Designing a Minibinder Against an Oligoribonuclease

The binder covers a mixed surface of helices and loops on the oligoribonuclease of Alkalilimnicola ehrlichii. One part of this surface presents a tryptophan among acidic residues, while another is rich in lysines. The binder is a helical protein of 63 residues.

Target sequence: MGFSEHNLVWLDLEMTGLDPDTDRIIEIATLVTDSQLNILAEGPVLAVRQSEQALAAMDEWNTRTHGESGLIERVRASHLDEAAAEAETLAFLRRWVPERASPMCGNSICQDRRFLYRYMPRLEAWFHYRNLDVSTLKLLANRWHPEVLQGFSKKATHQALEDIRESVAELRHYRAHFLRLPAAGAEGGGAAD

Starting binder sequence: MDFFEGVSEALAEVLRFFYERAEKFTERSERRFRYEAFKLAQTPEEERRVRELLEYLREVRRR

A model of the two together, with the target as the first chain:
């Protein structure tokens, strides 16, 4: 019952830096929702093994952030290279969504997609070519209805699965307070009751 | 200048990290700052604080 072309795949990466030409993926997590943003399944959270040279090249911000979260130790202990992590992620996703059906969902997801294009190209191509970038709604809310933004705060834990849950929660917030949806059924003129 | 007033705790942590390291601010650290800070900035006031600190850090770099 859970498999559907209408399901949405949410993704987050942690990386050694911001340049896909020189930086590497160190963690990938995915999560599947239905089209109403109910979480259907949380995918594996995979640390991706990288060389000590790649880890040592991280800037001070990343070194602190990924050290404090425990991610660096998980990366060093991991037996998964990029291709293996890609395969495990795809095996999970195929149980929930057909190939090329879901956009890539997340926050500022274009950056993640650039890394996937380079280092996990089978996973990148498995998605529909469109993105569902929650930050687009943030940009519009900021311009058209900034009061909506005051009702939601982010913690930015740099733990990929928690960040994904936060992105889903953010989209739910915009659905409730920024987007106008049709009323369920025909509510007669009883609004003043 | 109070770059941290009126911003979330998460954004304040980012701003404080780069403010305390202003003398080490390079083009590489500017790219990191912009990415992390604008990702967390939710409101026009928060975006203004990010831009104010960015301008300060750029000024320190020019010295």
């Amino acid at each position: 019952m859970g498999f559907s072309e209408h399901n949405l795949v949410w993704l987050d990466l942690e990386m050694t830096g911001l340049d896909p030409d020189t930086d590497r993926i160190i963690e990938i997590a995915t999560l599947v929702t239905d089209s109403q943003l109910n979480i259907l399944a949380e995918g594996p959270v995979l640390a991706v093994r990288q060389s000590e040279q790649a880890l040592a090249a991280m800037d001070e911000w990343n070194t602190r952030t990924h050290g404090e979260s425990g991610l660096i130790e998980r990366v060093r202990a991991s037996h998964l290279d990029e291709a293996a992590a890609e395969a495990e992620t795809l095996a999970f996703l195929r149980r929930w969504v057909p190939e090329r059906a879901s956009p890539m969902c997340g926050n500022s997801i274009c950056q993640d997609r650039r890394f996937l294009y380079r280092y996990m190209p089978r996973l990148e191509a498995w998605f529909h070519y469109r993105n569902l970038d929650v930050s687009t709604l943030k940009l519009l809310a900021n311009r058209w209805h900034p009061e909506v933004l005051q009702g939601f705060s982010k913690k930015a834990t740099h733990q990929a699965l928690e960040d994904i849950r936060e992105s889903v929660a953010e989209l739910r917030h915009y659905r409730a307070h920024f987007l106008r949806l049709p009323a369920a059924g025909a509510e007669g003129g009883g609004a003043a009751d | 200048m109070d770059f941290f007033e009126g911003v979330s705790e998460a954004l304040a942590e980012v701003l404080r990290f780069f403010y305390e390291r202003a003398e080490k601010f390079t083009e590489r650290s500017e790219r990191r700052f912009r990415y992390e800070a604008f990702k967390l900035a939710q409101t026009p006031e928060e975006e203004r604080r990010v831009r104010e600190l960015l301008e300060y850090l750029r000024e320190v770099r020019r010295r």

At the outset, the binder's first two helices gather around the target's Trp61, and the end of the second helix and the following loop lie near the target's Lys138, Lys154 and Ala156. All structures and binding outcomes here come from computation, not from laboratory measurement. Each candidate carries one swap and is compared with the parent, the best design so far.

The first candidate carries Q42D. The binder's Gln42, in the loop after the second helix, only grazes target residues such as Lys138, Phe152, Lys154 and Glu170. The Q42D variant is predicted to bind about as well as the parent, and is set aside. Asp42 forms a salt bridge with Lys138 and rests against Lys154, but also brings its negative charge near Glu170. Attraction and repulsion may roughly cancel.

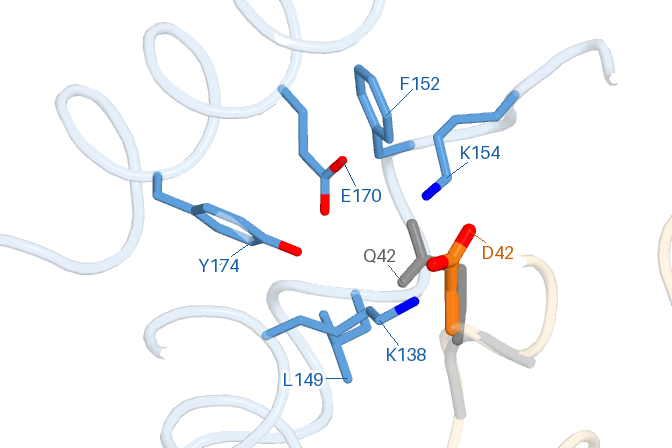
Q42D, with the old side chain in gray, the new one in orange, and target residues including Lys138, Lys154 and Glu170 in blue. Throughout, dashed lines are the polar contacts of just the one model drawn; the text goes by what most predictions agree on, which may be fewer bonds.

The swap L40F alters a second-helix leucine that rests against the target's Ala156. Following L40F, the binder is expected to bind more tightly, and this candidate becomes the parent. Phe40 only brushes the target's Lys155, and the binder's Glu13 loses its salt bridge to the target's Arg64, so the contacts do not explain the gain.

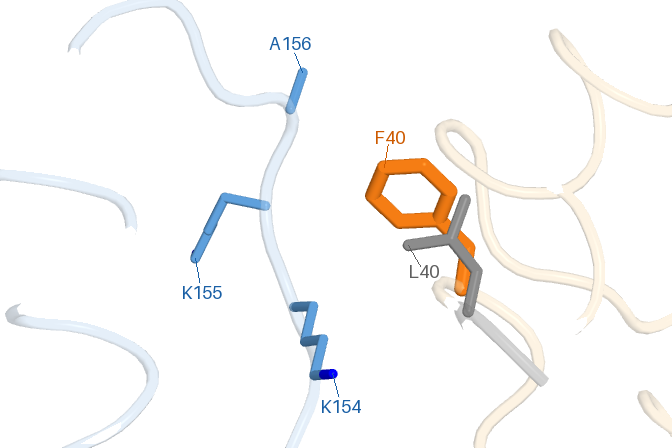
L40F beside the target's Lys154, Lys155 and Ala156.

In the same helix, E36L replaces a glutamate that both lies against the target's Trp61 and hydrogen-bonds to it. The mutant should, by prediction, bind less avidly than the parent, and is discarded. Leu36 still touches the tryptophan but cannot form the hydrogen bond. The binder's Lys24 and Arg28 also lose polar links to the target's Glu60 and Ala57, so the cost may come from a wider loosening of this patch.

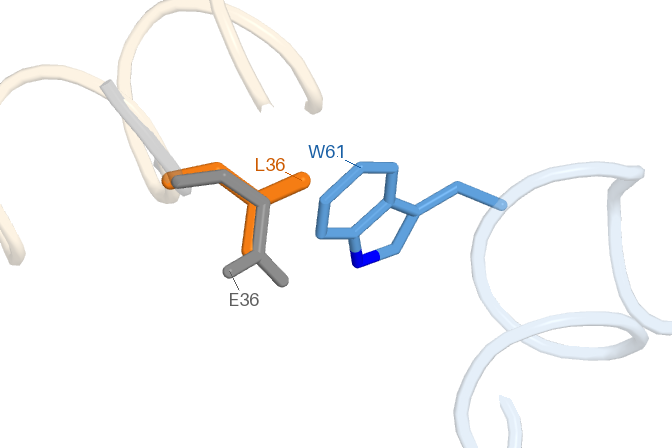
E36L beside the target's Trp61.

The first helix also meets the target's Trp61, partly through Phe18, the site of F18Y. When F18Y is applied, the modelled strength of binding persists almost unchanged, and the parent stays. Tyr18 lies against the tryptophan as phenylalanine does. The shared ring probably does the work, with the added hydroxyl finding no partner on the target.

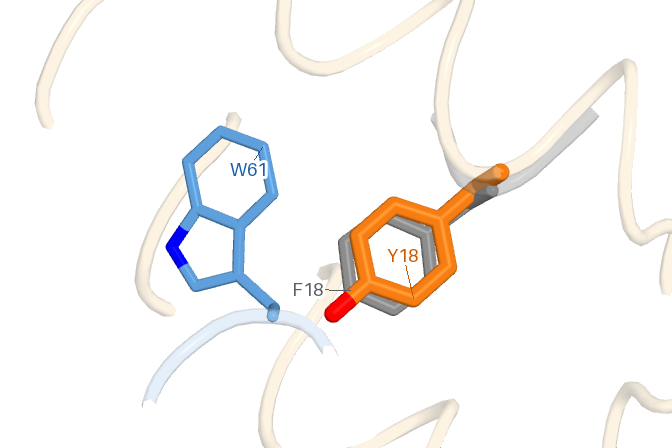
F18Y beside the target's Trp61.

The swap T43H changes a binder loop residue that leans on the target's Gln150. Predicted binding, given T43H, stays level, and threonine is retained. His43 leans on the same glutamine, and the binder's Gln42 now meets the target's Phe152. Either polar side chain seems adequate for this contact.

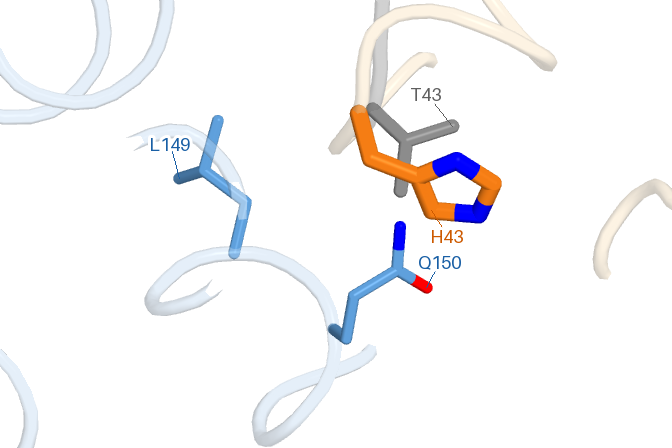
T43H beside the target's Leu149 and Gln150.

In the binder's second helix, Arg28 hydrogen-bonds to the backbone of the target's Ala57. The candidate bearing R28Y performs like the parent in the computation and is not adopted. Tyr28 gives up the hydrogen bond and instead lies against the target's Asp59, apparently an even trade.

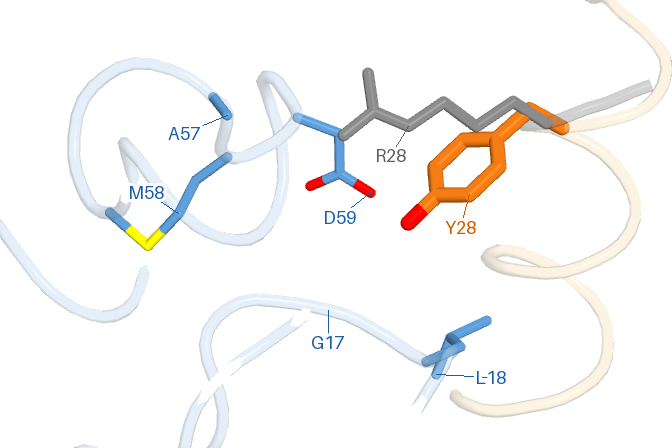
R28Y near the target's Ala57, Met58 and Asp59.

With Q42Y we return to the binder's Gln42, still only loosely in touch with its target neighbors. The Q42Y variant is predicted to bind better and becomes the parent, carrying Phe40 with it. Tyr42 nestles against the target's Lys138, Phe152, Lys154 and Glu170, hydrogen-bonding to the last two. Nearby, the binder's Phe40 now reaches Lys154. Tyrosine probably suits this site because its ring can lie along the hydrocarbon stems of lysines while it makes polar bonds without carrying a charge.

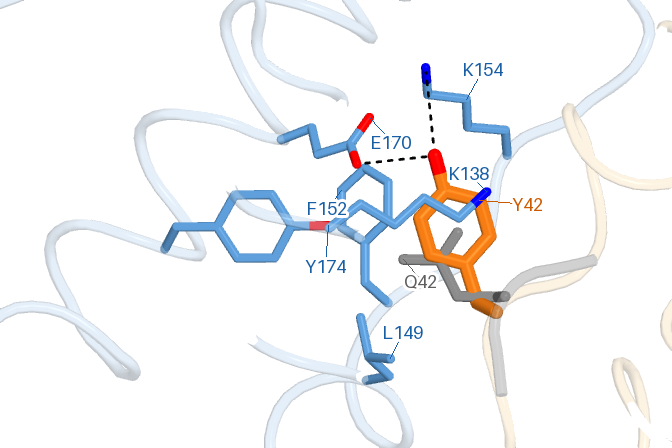
Q42Y among the target's Lys138, Phe152, Lys154 and Glu170.

The swap A10S adds a hydroxyl to a first-helix alanine that just skims the target's Lys154 and Ala156. Following A10S, the binder is expected to hold about as tightly as the parent, so alanine stays. Ser10 hydrogen-bonds to the backbone of both residues and touches the target's Lys155, but the binder's Tyr42 loses its hydrogen bond to Lys154. New hydrogen bonds may yield little when they displace others, including bonds to water.

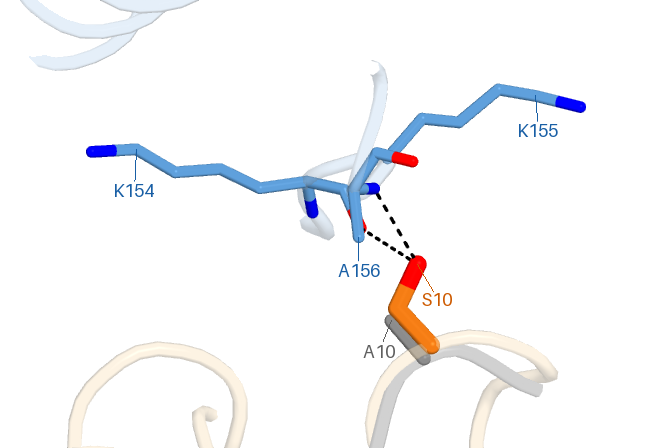
A10S beside the target's Lys154, Lys155 and Ala156.

Next, Y42D puts aspartate in place of the tyrosine lodged among the target's Lys138, Phe152, Lys154 and Glu170. The mutant is predicted to bind far less avidly than the parent and is rejected. Asp42 again pairs with Lys138 and sits near the like-charged Glu170. The ring's contacts vanish, and the binder's Phe40 and Thr43 lose touch with the target's Lys154 and Gln150. Aspartate can match a loosely placed glutamine, but its salt bridge seems a poor substitute for a well-fitted ring.

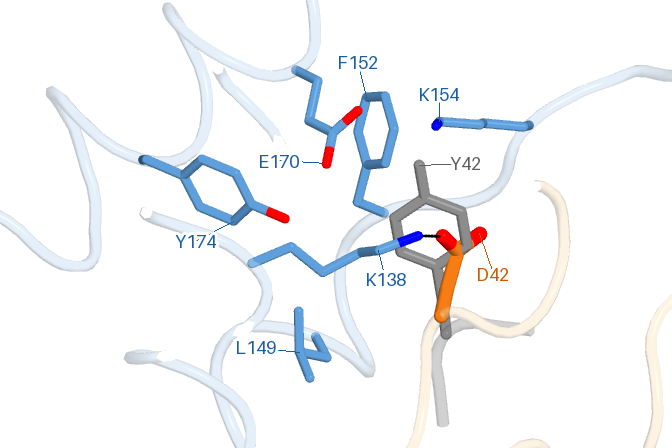
Y42D among the target's Lys138, Phe152, Lys154 and Glu170.

The swap R32T shortens a well-connected residue of the second helix. The binder's Arg32 touches the target's Leu18 and Trp61, forms a salt bridge with Asp59 and hydrogen-bonds to Asn62. When R32T is applied, modelled binding strengthens, and this candidate becomes the parent, keeping Phe40 and Tyr42. Thr32 hydrogen-bonds to Asp59 and still touches Trp61. A compact side chain may fit more comfortably here, with less flexibility to lose on binding. The gain comes even though the binder's Glu36 loses its hydrogen bond to Trp61, so that bond appears dispensable in this setting.

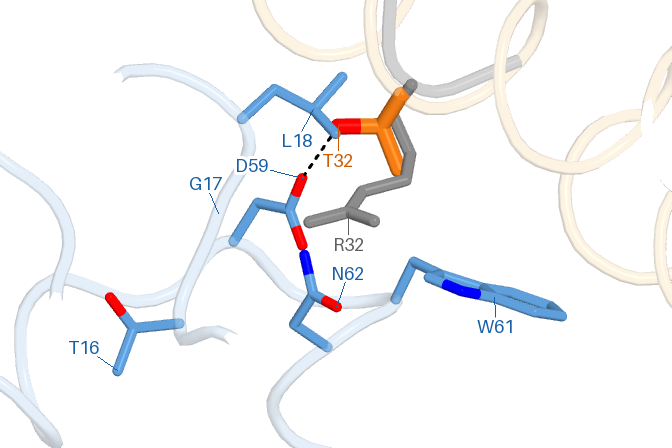
R32T near the target's Leu18, Asp59, Trp61 and Asn62.

At the same position, T32Y replaces the threonine that meets the target's Asp59 and Trp61. Computed binding, given T32Y, drops, and threonine stays. Tyr32 lies against the target's Gly17, Leu18 and Asp59, but keeps neither the hydrogen bond nor the contact with Trp61. Since arginine and tyrosine both trail threonine, the site seems to prefer a small polar residue.

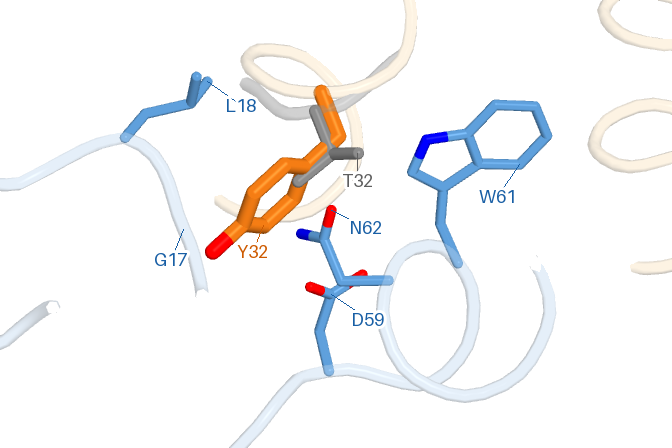
T32Y near the target's Gly17, Leu18, Asp59 and Trp61.

The swap F40A removes the binder ring that now rests on the target's Lys154 and Ala156. The candidate bearing F40A falls far short of the parent in the prediction and is discarded. It cannot be placed reliably on the target, so its contacts are unknown. With phenylalanine ahead of leucine and alanine faring so poorly, hydrophobic bulk appears to matter here.

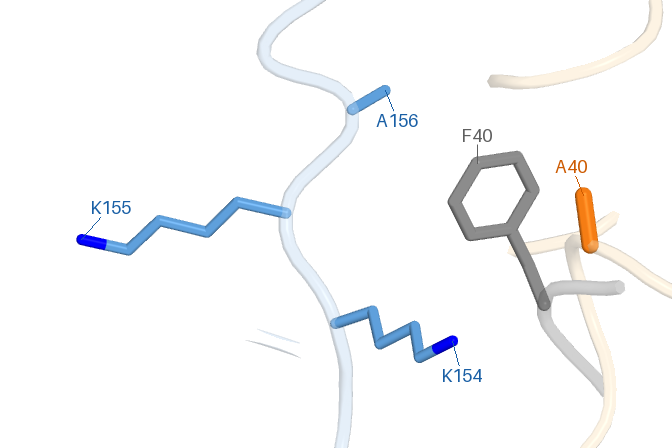
F40A, laid onto the parent's pose, beside the target's Lys154, Lys155 and Ala156.

In the binder's third helix, Glu47 hydrogen-bonds to the target's Asn142. The E47S variant is predicted to bind about as well, and the parent is kept. The shorter Ser47 hardly reaches the asparagine, which suggests that the original bond contributes little.

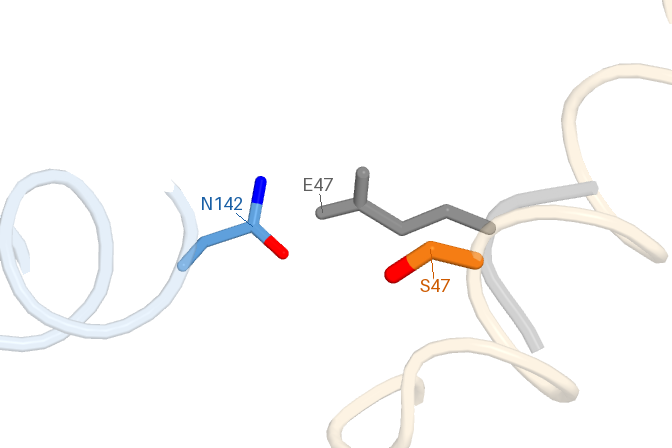
E47S beside the target's Asn142.

The swap Y42M offers a flexible hydrophobic chain in place of the tyrosine held by the target's Lys138, Phe152, Lys154 and Glu170. Following Y42M, the binder is expected to bind much less tightly, and tyrosine remains. Met42 only grazes the target's Leu149. The binder's Phe40 loses touch with Lys154, and small gains elsewhere do not compensate. Hydrophobicity alone seems insufficient, although these candidates do not separate the value of tyrosine's ring from that of its hydroxyl.

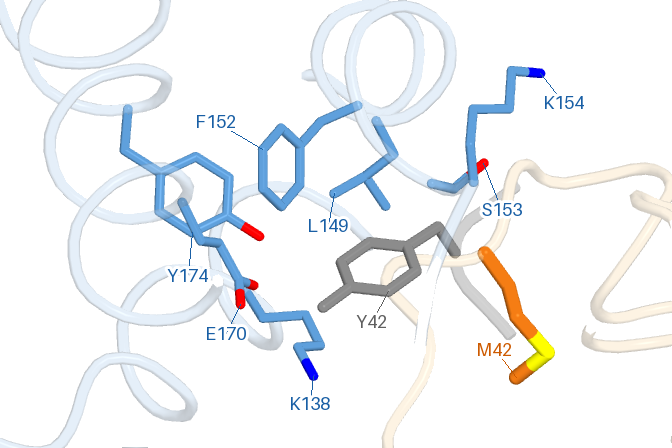
Y42M near the target's Lys138, Leu149, Phe152, Lys154 and Glu170.

In the first helix, R21N replaces an arginine that forms a salt bridge with the target's Glu60 but lies close to the like-charged Arg64. The mutant is predicted to bind much as the parent does, and is not carried forward. Asn21 scarcely touches Glu60, while the binder's Lys24 gains contact with it. Losing an attraction and a repulsion together may leave the balance unchanged.

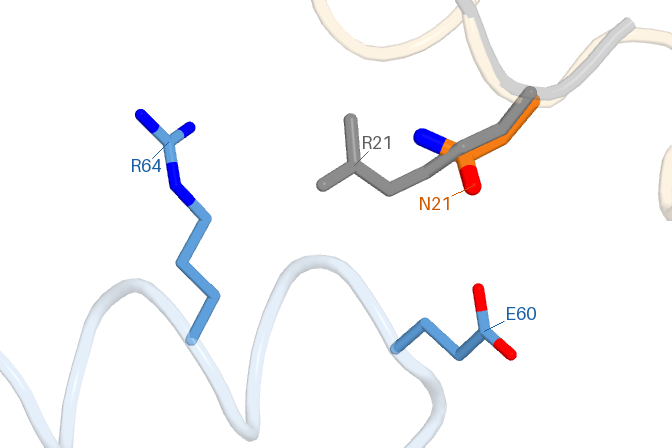
R21N beside the target's Glu60 and Arg64.

The best design overall combines L40F, Q42Y and R32T. It is predicted to bind far better than the starting binder, and its interface is modelled with confidence.

Final binder sequence: MDFFEGVSEALAEVLRFFYERAEKFTERSERTFRYEAFKFAYTPEEERRVRELLEYLREVRRR

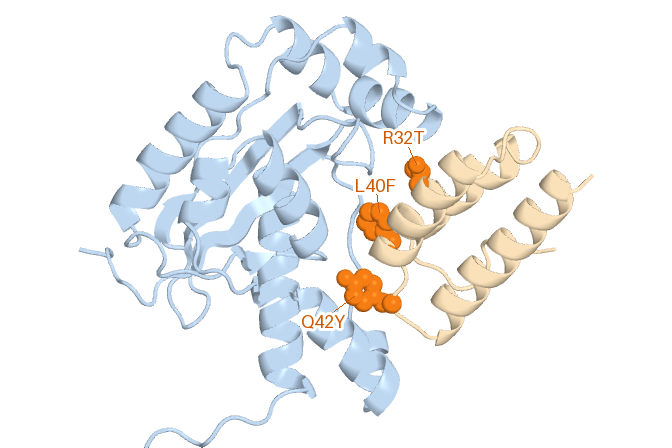
The final complex, with the target in pale blue, the binder in pale orange, and the side chains changed by R32T, L40F and Q42Y as orange spheres.

The predictions favor a binder that holds two patches on this target. In the lysine-rich patch, they favor a large hydrophobic residue, phenylalanine, at binder position 40 against the target's Lys154 and Ala156, and tyrosine at binder position 42 among the target's Lys138, Phe152, Lys154 and Glu170. Around the target's Trp61, they favor a small polar threonine at binder position 32, able to hydrogen-bond to the target's Asp59, and glutamate over leucine at 36. The binder's Val14, Phe17 and Phe18 also cover this tryptophan, though only Phe18 is tested, and tyrosine serves equally there.

Binder positions 10, 21, 28, 43 and 47 each tolerate the one alternative tried. The predictions argue against bulk at binder position 32, leucine at 36 and, most strongly, against trimming 40 to alanine or giving up the tyrosine at 42 for aspartate or methionine. On this charged surface, they tend to reward a side chain that fits its site more than one that simply supplies an opposite charge.